The starting design was a 121-residue nanobody, modelled against a bacterial anti-sigma factor antagonist. Every structure and every effect on binding described here was a computational prediction, and none was measured.

Target sequence: MDIRSAGDVKIPVIIPRVDAHTAKEVEAKLNDLVNGGSKRIVCDFSQNDYISSAGLRVFLQMLKIMQKSGGKIVLCSLKPQVKEVFDMAGFSQLFRIFDTEEDAVKEL

Starting nanobody: QVQLVESGGGLVQAGGSLRLSCTASGYIFSELSLAWYRQAPGKERELVAAISSDGMTNYADSVKGRFTISRDNTKNTVSLQMDSLKPEDTAVYYCNALRLSGDRSRVEHFWGQGTQVTVSS

Folding the sequences together gives this model.
């Protein structure tokens, strides 16, 4: 999983398929960002085609961690089919979701 | 147990406006994330608009620019202002509250009974 930077904003590029098998890798990489002191995270979903319930739980855990640390985590560039999963799971009620990475970085 | 009571539905002509309201009780309202969903006959329930506990909003593409979600933490209400209504907006509208629980990031959904919105041409 690639991670870009824009100033102090970290931009993990979410892998195409986040399922029960790959969710642990995504979790490990996101935890490394937080343990490294990152306070502003933009998750780039432009390459993501699929997310399972295990994957959704990883992002819920990250939201909780960031809220406690005073940091911010937002999402961007969700493909329509993934956006529908997020809507029905209630993530649109929990996360800021932006159409583009540029918009997300500006708001942080 | 979170209780949700919707109001404000009804019949309106195309181009008109309605304001839906939902009152929540049984939990700390400021900690809830709220949303409006809708379900038209023969279709699946879909998200219309959402507002997080800190006031951040998201909208379905079909309603952007026409609908506005807001919350009033002093009155424990979430509202949906619906302007420029179209016949395709005809549906039962459901208030939803979401509680994020505990150390184990669990999501609990609570639903209202729904209110009918009918837009005539």
């Amino acid at each position: 999983m690639d991670i870009r930077s824009a100033g102090d904003v970290k931009i993990p590029v979410i892998i195409p398929r986040v399922d029960a098998h790959t969710a642990k890798e995504v979790e490990a990489k996101l935890n490394d960002l937080v343990n490294g002191g990152s306070k502003r995270i933009v998750c780039d979903f432009s390459q993501n085609d699929y997310i399972s319930s295990a994957g959704l739980r990883v992002f819920l855990q990250m939201l909780k961690i960031m809220q406690k640390s005073g940091g911010k985590i937002v999402l961007c560039s969700l493909k329509p089919q993934v956006k529908e999963v997020f809507d029905m799971a209630g993530f649109s009620q929990l996360f800021r979701i932006f159409d583009t990475e540029e918009d997300a970085v500006k708001e942080l | 147990q979170v209780q949700l009571v919707e109001s404000g539905g009804g019949l309106v002509q195309a181009g008109g406006s309605l304001r839906l309201s939902c009152t929540a009780s049984g939990y700390i309202f400021s900690e809830l994330s709220l949303a409006w969903y809708r379900q038209a006959p023969g279709k699946e329930r879909e998200l219309v608009a959402a507002i997080s506990s800190d006031g951040m909003t998201n909208y379905a593409d079909s309603v952007k620019g026409r609908f506005t979600i807001s919350r009033d933490n002093t009155k424990n209400t979430v509202s949906l202002q619906m302007d420029s209504l179209k016949p395709e907006d005809t549906a039962v509208y459901y208030c939803n509250a979401l509680r994020l629980s505990g150390d184990r990031s669990r999501v609990e959904h609570f639903w209202g009974q729904g209110t009918q919105v009918t837009v005539s041409s």

The nanobody sat across several target helices and their adjoining loops. Its Ser33, Ala35, Tyr37, Ala50, Asn96 and Leu98 gathered around the target's Gln93. On one side, CDR2 reached target Phe95 and Arg96; on the other, CDR3 lay along the helix bearing target Leu60, Gln61 and Lys64. Framework residues met target Asp87 and Met88. Each candidate was made from, and compared with, the best design so far, called the parent sequence. All mutations were in the nanobody.

## Candidate 1: S105P+H109N

In CDR3, Ser105 rested against target Leu60 and Gln61, while His109 hydrogen-bonded to the backbone of target Ala89. When S105P+H109N was evaluated, it was predicted to bind more weakly than the parent sequence and was set aside.

No reliable pose emerged. The shorter asparagine may have fallen short of the target backbone, but its effect could not be separated from the proline's.

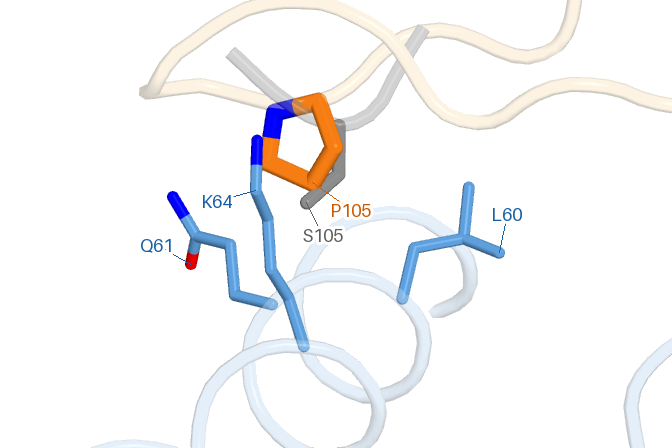
S105P beside target Leu60, Gln61 and Lys64, with the old side chain in gray, the new one in orange and target residues in blue. Only one of the repeated predictions is pictured each time, with dashes for its possible hydrogen bonds; the description keeps to bonds found in a majority of the models.

## Candidate 2: D103P+H109K

Asp103 held target Lys64 through a salt bridge and a backbone hydrogen bond, and His109 bonded to the backbone of target Ala89. The predicted interaction between the target and the D103P+H109K variant suffered, so the parent sequence stayed.

The variant could not be placed with confidence. Proline cannot form a salt bridge and restricts the backbone, and a flexible, charged lysine may have been a poor substitute for histidine. Either mutation could have been responsible.

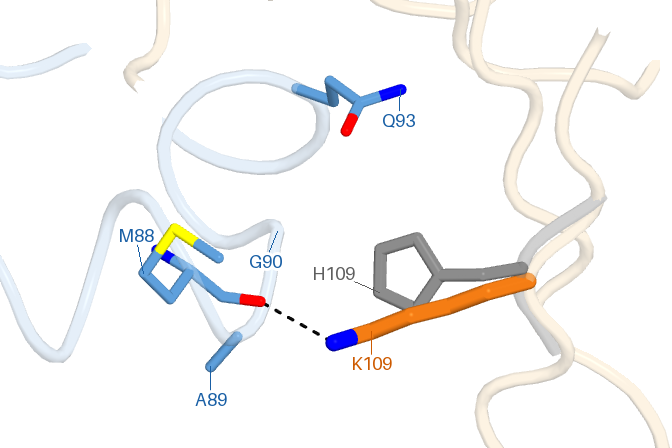
H109K beside target Met88, Ala89, Gly90 and Gln93.

## Candidate 3: M56F+R106D

Met56 in CDR2 lay against target Phe95 and Arg96, whereas Arg106 in CDR3 had no lasting contact. For M56F+R106D, computed binding to the target was higher, and both mutations entered the parent sequence.

Phe56 packed against target Arg96 and Phe98, and Asp106 grazed target Arg57 and Leu60. Nanobody Asp54 gained a salt bridge to target Arg96, while nanobody Leu100 and Ser101 both engaged target Lys64. An aromatic ring suits the flat faces of arginine and phenylalanine, and reversing the charge near Arg57 may have relieved repulsion. Either or both could have helped.

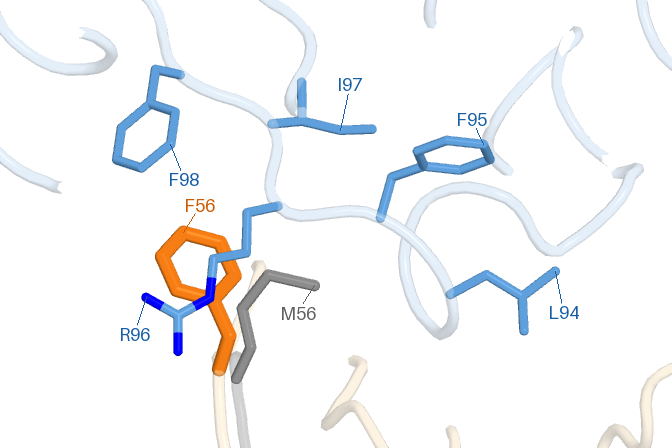
M56F beside the target stretch from Leu94 to Phe98.

## Candidate 4: N58T+N96L

Asn58 in CDR2 hydrogen-bonded to the backbone of target Ser92 and Phe95, and Asn96 in CDR3 bonded to target Gln93. With N58T+N96L, the nanobody was expected to bind far less avidly, and the pair was dropped.

The pose was too uncertain to show new contacts. Threonine has less reach than asparagine, and leucine's side chain cannot hydrogen-bond, so polar links were probably lost at one or both sites.

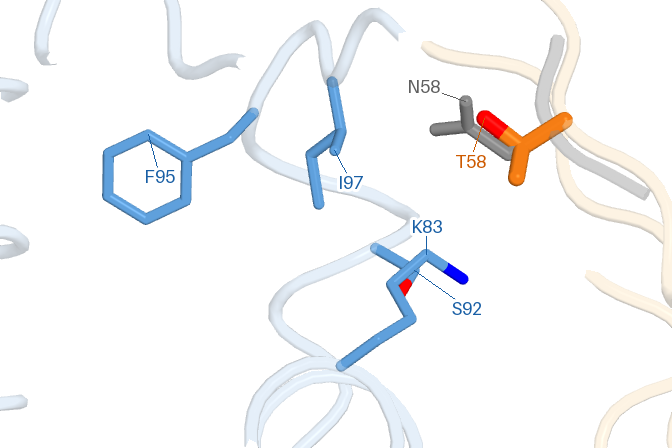
N58T beside target Lys83, Ser92, Phe95 and Ile97.

## Candidate 5: A50L

The methyl group of Ala50 in CDR2 sat against target Ser92 and Gln93. What A50L produced was much weaker predicted binding, so alanine stayed.

No dependable pose was found. A larger hydrophobic side chain helps only where there is room, and here leucine probably crowded surfaces that already met closely.

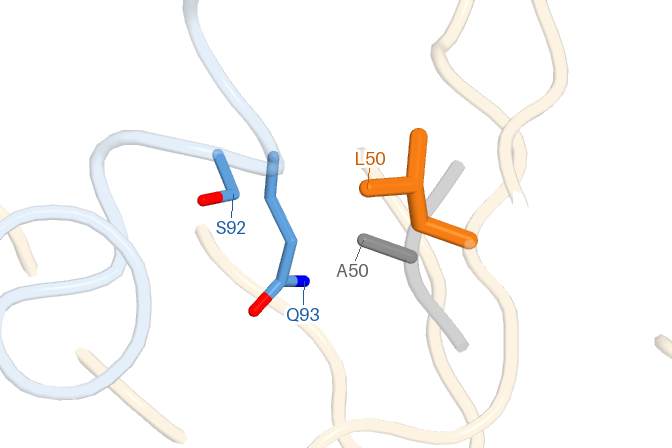
A50L beside target Ser92 and Gln93.

## Candidate 6: S52E

Ser52 in CDR2 only brushed target Gln93 and Leu94. In the S52E variant, the nanobody's modelled hold on the target was far weaker, and the mutation was discarded.

The complex had no well-defined arrangement. Glutamate adds both length and charge, and burying a carboxylate beside the target's leucine would probably have been costly.

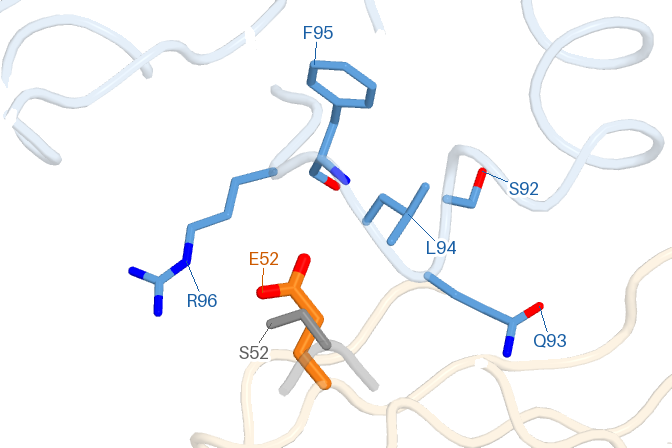
S52E beside the target stretch from Ser92 to Arg96.

## Candidate 7: G102S

Gly102 in CDR3 used its backbone to hydrogen-bond with target Lys64. On evaluation, G102S was predicted to bind about as strongly as the parent sequence, which kept its glycine.

Ser102 made only glancing contact with that lysine. The hydrogen bond seemed dispensable, perhaps because neighbouring CDR3 residues also held the same side chain.

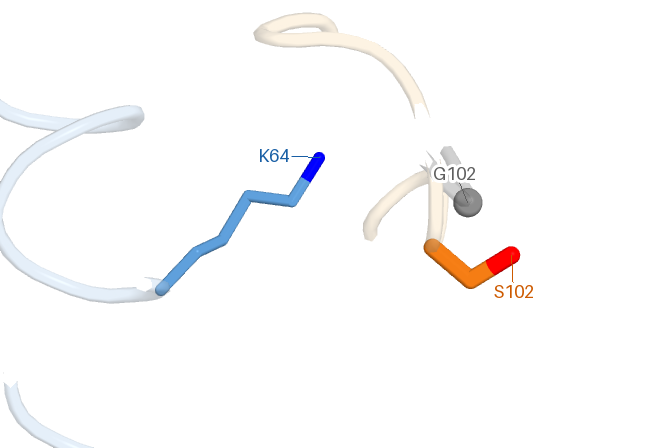
G102S beside target Lys64.

## Candidate 8: L98Y

Leu98 in CDR3 nestled against target Gly90, Gln93 and Leu94. The computed interaction between the target and the L98Y variant suffered badly, and the parent sequence was retained.

The variant gave no trustworthy pose. Tyrosine's long, rigid ring was probably too large for this enclosed spot in the middle of the interface.

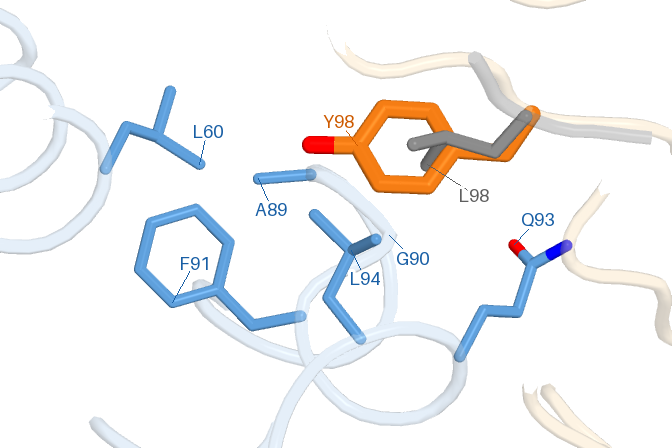
L98Y among target Leu60, Gly90, Phe91, Gln93 and Leu94.

## Candidate 9: F56Y+N58M

Phe56 leaned on target Arg96 and Phe98, and Asn58 bonded to the backbone of target Ser92 and Phe95. For F56Y+N58M, predicted binding was much lower, and neither mutation was kept.

The new contacts could not be read reliably. Tyrosine preserves the ring, whereas methionine cannot replace the amide's hydrogen bonds. This second setback involving Asn58 suggested that those bonds mattered, although neither candidate changed that residue alone.

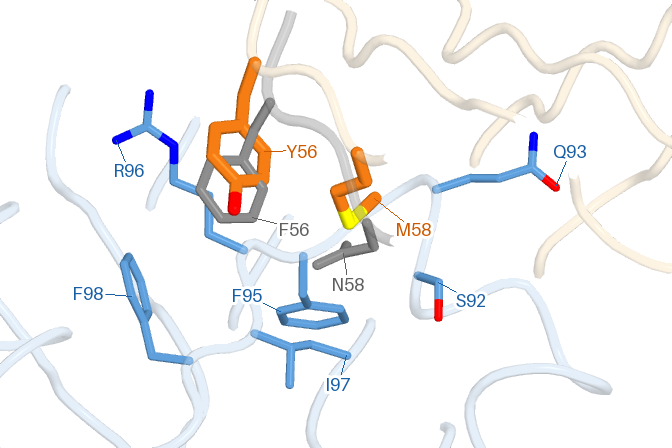
F56Y+N58M beside target Ser92, Phe95, Arg96 and Phe98.

## Candidate 10: S52T

Ser52 lay just within reach of target Gln93 and Leu94. With S52T, the nanobody was predicted to bind more avidly, and threonine joined the parent sequence.

Thr52 now packed against target Leu94. Threonine keeps serine's hydroxyl and adds one methyl group, which probably filled a small gap without the length or charge that glutamate had brought.

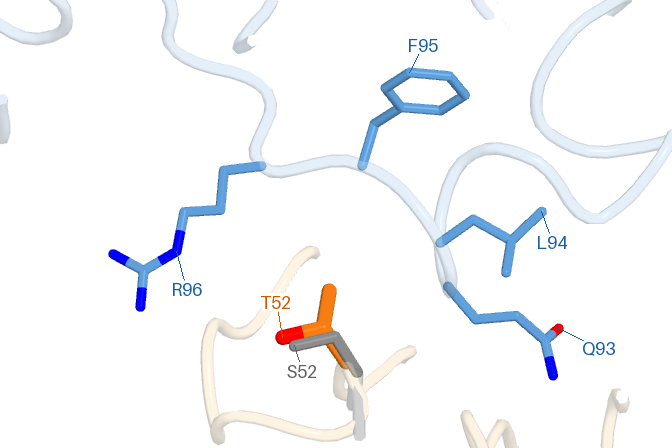
S52T beside target Gln93, Leu94, Phe95 and Arg96.

## Candidate 11: L98T+H109Q

Leu98 contacted target Gly90, Gln93 and Leu94, while His109 by now only skimmed target Ala89 and Gly90. What L98T+H109Q produced was tighter computed binding, and both mutations were carried forward.

Thr98 still packed against target Gln93 and Leu94 and added a hydrogen bond to Gln93. Gln109 bonded to the backbone of target Met88. Elsewhere, nanobody Val107 met target Phe91, and the nanobody's own Lys64 formed a salt bridge with target Asp99, although the backbone of nanobody Ser33 lost its bond to Gln93. The new polar links plausibly outweighed that loss, but neither mutation could be credited alone.

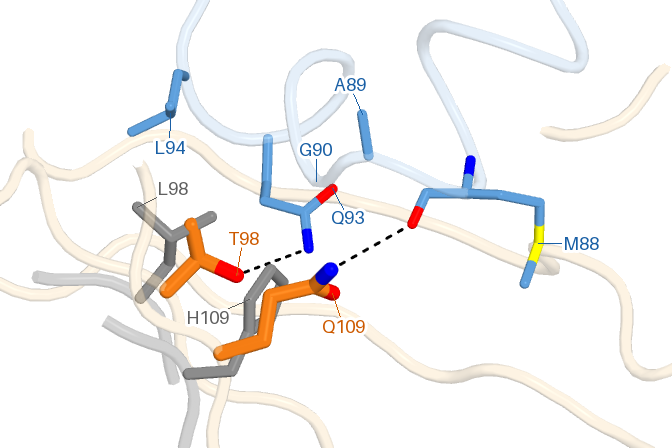
L98T+H109Q beside target Met88, Ala89, Gly90, Gln93 and Leu94.

## Candidate 12: I51L+F56L

Ile51 in CDR2 scarcely reached target Gln93, and Phe56 covered target Arg96 and Phe98. In the I51L+F56L variant, the predicted hold on the target was far weaker, so the parent sequence stood.

Both leucines kept the partners of the residues they replaced, and nanobody Thr52 even gained contact with target Gln93. The contacts therefore did not explain the result. Loss of the flat aromatic face or a shift in the loop's internal packing were possible causes.

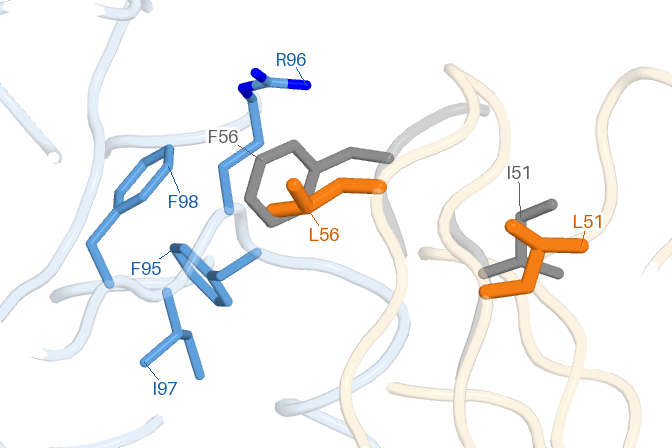
I51L+F56L with target Phe95, Arg96, Ile97 and Phe98.

## Candidate 13: Q109N

Gln109 hydrogen-bonded to the backbone of target Met88. Once evaluated, Q109N was predicted to bind more weakly than the parent sequence and was not adopted.

Asn109 lost that bond and only grazed target Ala89, Gly90 and Gln93. Nanobody Val107 also left target Phe91, though Phe56 picked up target Ile97. Asparagine carries the same amide as glutamine on a chain one carbon shorter, so reach was the likely problem.

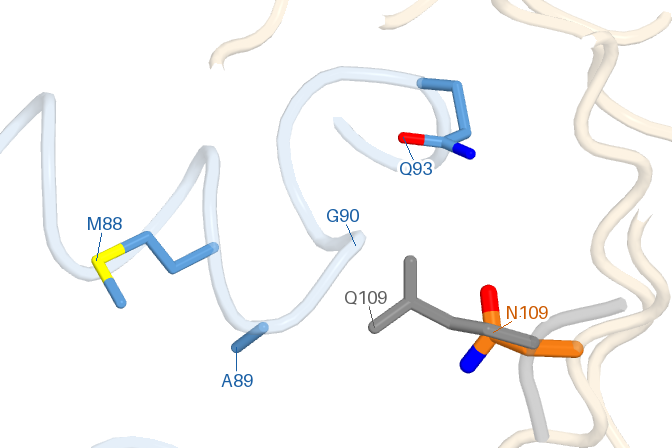
Q109N beside target Met88, Ala89, Gly90 and Gln93.

## Candidate 14: I28T

Ile28 in CDR1 made no consistent contact with the target. The modelled interaction with the I28T variant was essentially unaffected, and the parent sequence remained as it was.

Thr28 found no partner either. The position probably lay too far from the interface for its polarity to matter.

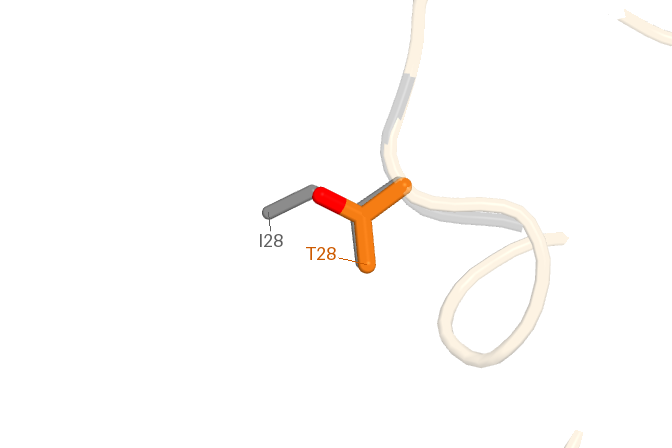
I28T, with no target residue near enough to be drawn.

## Candidate 15: L100K

Leu100 in CDR3 was tucked against target Leu60, Lys64 and Leu94. For L100K, computed binding was much lower, and leucine was retained.

No convincing pose resulted. Lysine would have placed a positive charge against two target leucines and beside another lysine, probably combining costly burial with repulsion.

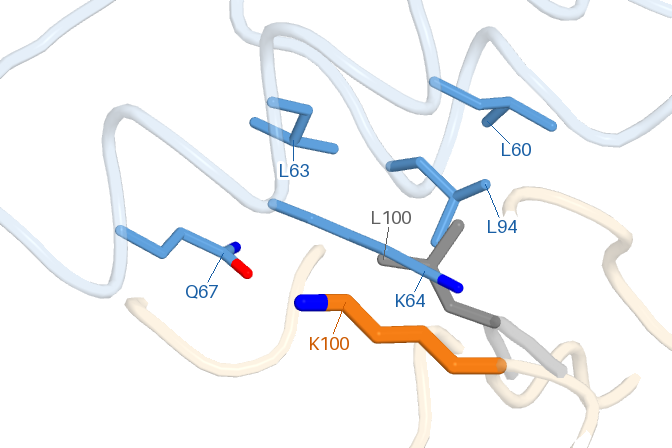
L100K laid onto the parent sequence's pose, with target Leu60, Leu63, Lys64, Gln67 and Leu94.

## Candidate 16: F56L+D106R

Phe56 rested on target Arg96 and Phe98, and Asp106 had by this stage formed a salt bridge with target Arg57. With F56L+D106R, the nanobody was expected to bind far less avidly, and both mutations were rejected.

Its placement was uncertain. Restoring arginine set a positive charge where an acid had paired with Arg57, and leucine again removed the aromatic ring. Both were plausible costs, and their shares were unknown.

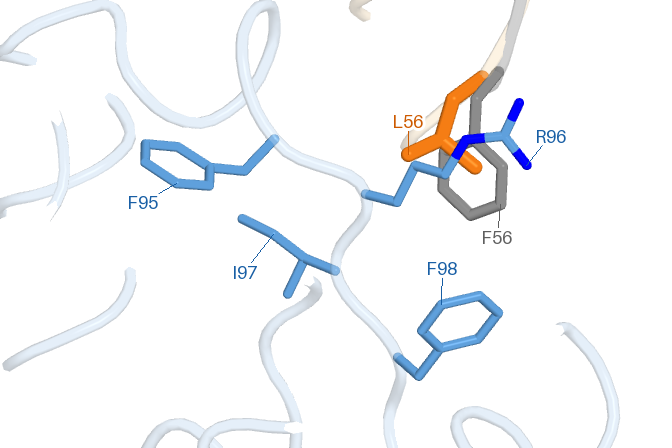
F56L laid onto the parent sequence's pose, with target Phe95, Arg96, Ile97 and Phe98.

## Candidate 17: T98A+V107L

Thr98 hydrogen-bonded to target Gln93 and touched Leu94, while Val107 sat in the hydrophobic patch of target Leu60, Phe91 and Leu94. What T98A+V107L produced was weaker predicted binding, leaving the parent sequence in place.

Ala98 touched target Gln93 without bonding to it, and Leu107 contacted target Gly90 and Leu94, giving up Leu60 and Phe91. Nanobody Tyr37 and Gln109 lost their respective bonds to target Gln93 and Met88. The missing hydroxyl, the bulkier leucine or both may have unsettled the surrounding network.

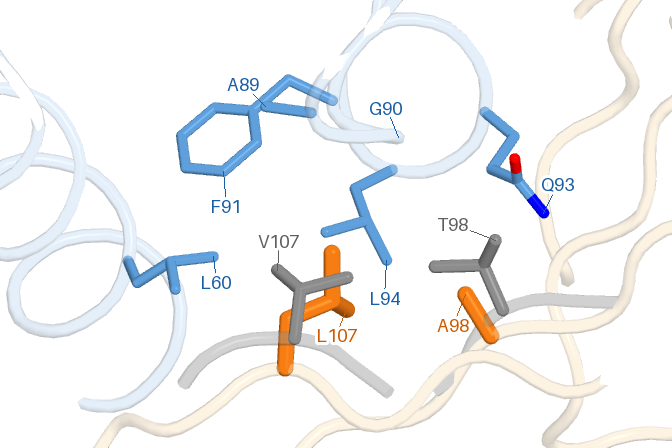
T98A+V107L among target Leu60, Gly90, Phe91, Gln93 and Leu94.

## Candidate 18: R104D+S105P

Arg104 in CDR3 had no stable partner on the target, and Ser105 now only skirted target Arg57, Leu60, Gln61 and Lys64. In the R104D+S105P variant, the modelled hold on the target was stronger, and it became the parent sequence.

Asp104 hydrogen-bonded to target Gln61, and Pro105 lay against target Leu60, Gln61 and Lys64, although nanobody Ser101 lost its backbone bond to that lysine. An acid probably suited this positively charged helix, and proline may have added packing and rigidity. S105P had also been part of the weaker first candidate, so that setback may have come from H109N or from the different surrounding sequence.

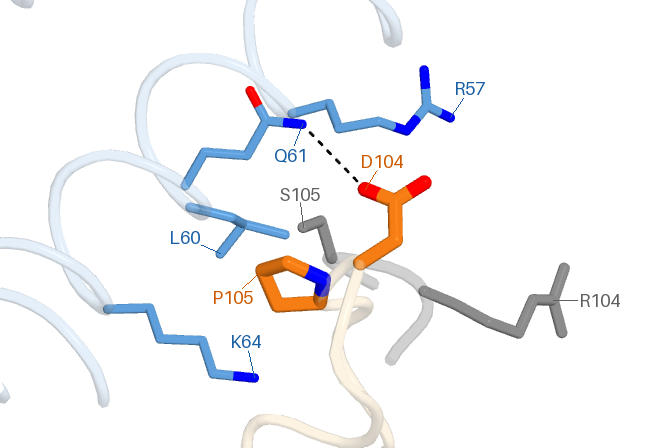
R104D+S105P beside target Arg57, Leu60, Gln61 and Lys64.

## Candidate 19: S33D

Ser33 in CDR1 pressed against target Gln93 and hydrogen-bonded to its backbone. When evaluated, S33D was predicted to bind far more weakly than the parent sequence, so serine stayed.

No reliable pose was obtained. Serine's hydroxyl can donate a hydrogen bond, which a charged aspartate cannot, and the mutation probably also buried an unpaired charge.

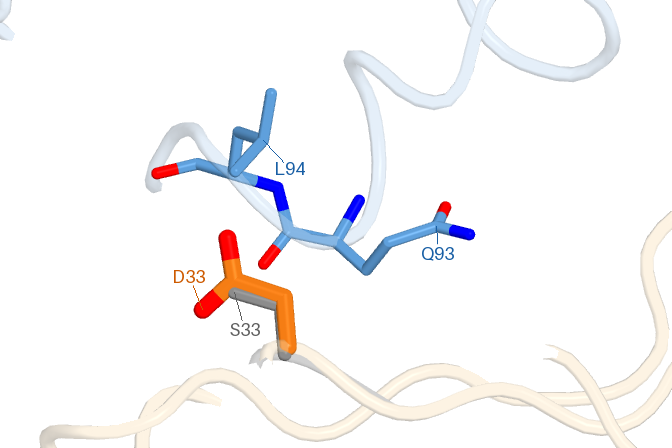
S33D laid onto the parent sequence's pose, with target Gln93 and Leu94.

## The final design

The best design was candidate 18, which carried S52T+M56F+L98T+R104D+S105P+R106D+H109Q relative to the start. It was predicted to bind far better than the starting nanobody, and its interface was modelled with confidence.

Final nanobody: QVQLVESGGGLVQAGGSLRLSCTASGYIFSELSLAWYRQAPGKERELVAAITSDGFTNYADSVKGRFTISRDNTKNTVSLQMDSLKPEDTAVYYCNATRLSGDDPDVEQFWGQGTQVTVSS

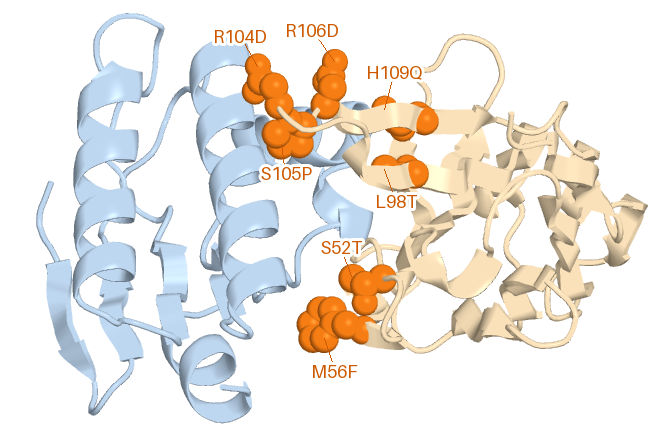
The final complex, with the target in pale blue, the nanobody in pale orange and the side chains that differ from the start as orange spheres.

## What this target wanted from a binder

Around target Gln93, the predictions favored compact, uncharged side chains and a network of hydrogen bonds. Nanobody Ser33, Asn96 and Thr98 supplied those bonds together with framework Tyr37, while Ala35 and Ala50 allowed a close fit and threonine improved on serine at position 52. Nearby, the favored amides were Asn58, which bonded to the target backbone in earlier models, and Gln109, which was long enough to reach the backbone of target Met88.

On the CDR2 side, the favored designs set aromatic Phe56 against target Arg96 and Phe98, with nanobody Asp54 pairing with the arginine. In CDR3, they covered the patch around target Leu60 with nonpolar Leu100, Pro105 and Val107, and placed acids at positions 103, 104 and 106 near target Lys64, Gln61 and Arg57. Several of these preferences came from paired mutations and were less certain individually.

The predictions argued against added bulk at nanobody positions 50 and 98, acids at 33 and 52, lysine at 100 and a shorter amide at 109. More tentatively, they also disfavored leucine at 56 and replacing the asparagines at 58 and 96. Overall, they favored charge at the rim, near complementary partners, and a snug, neutral centre.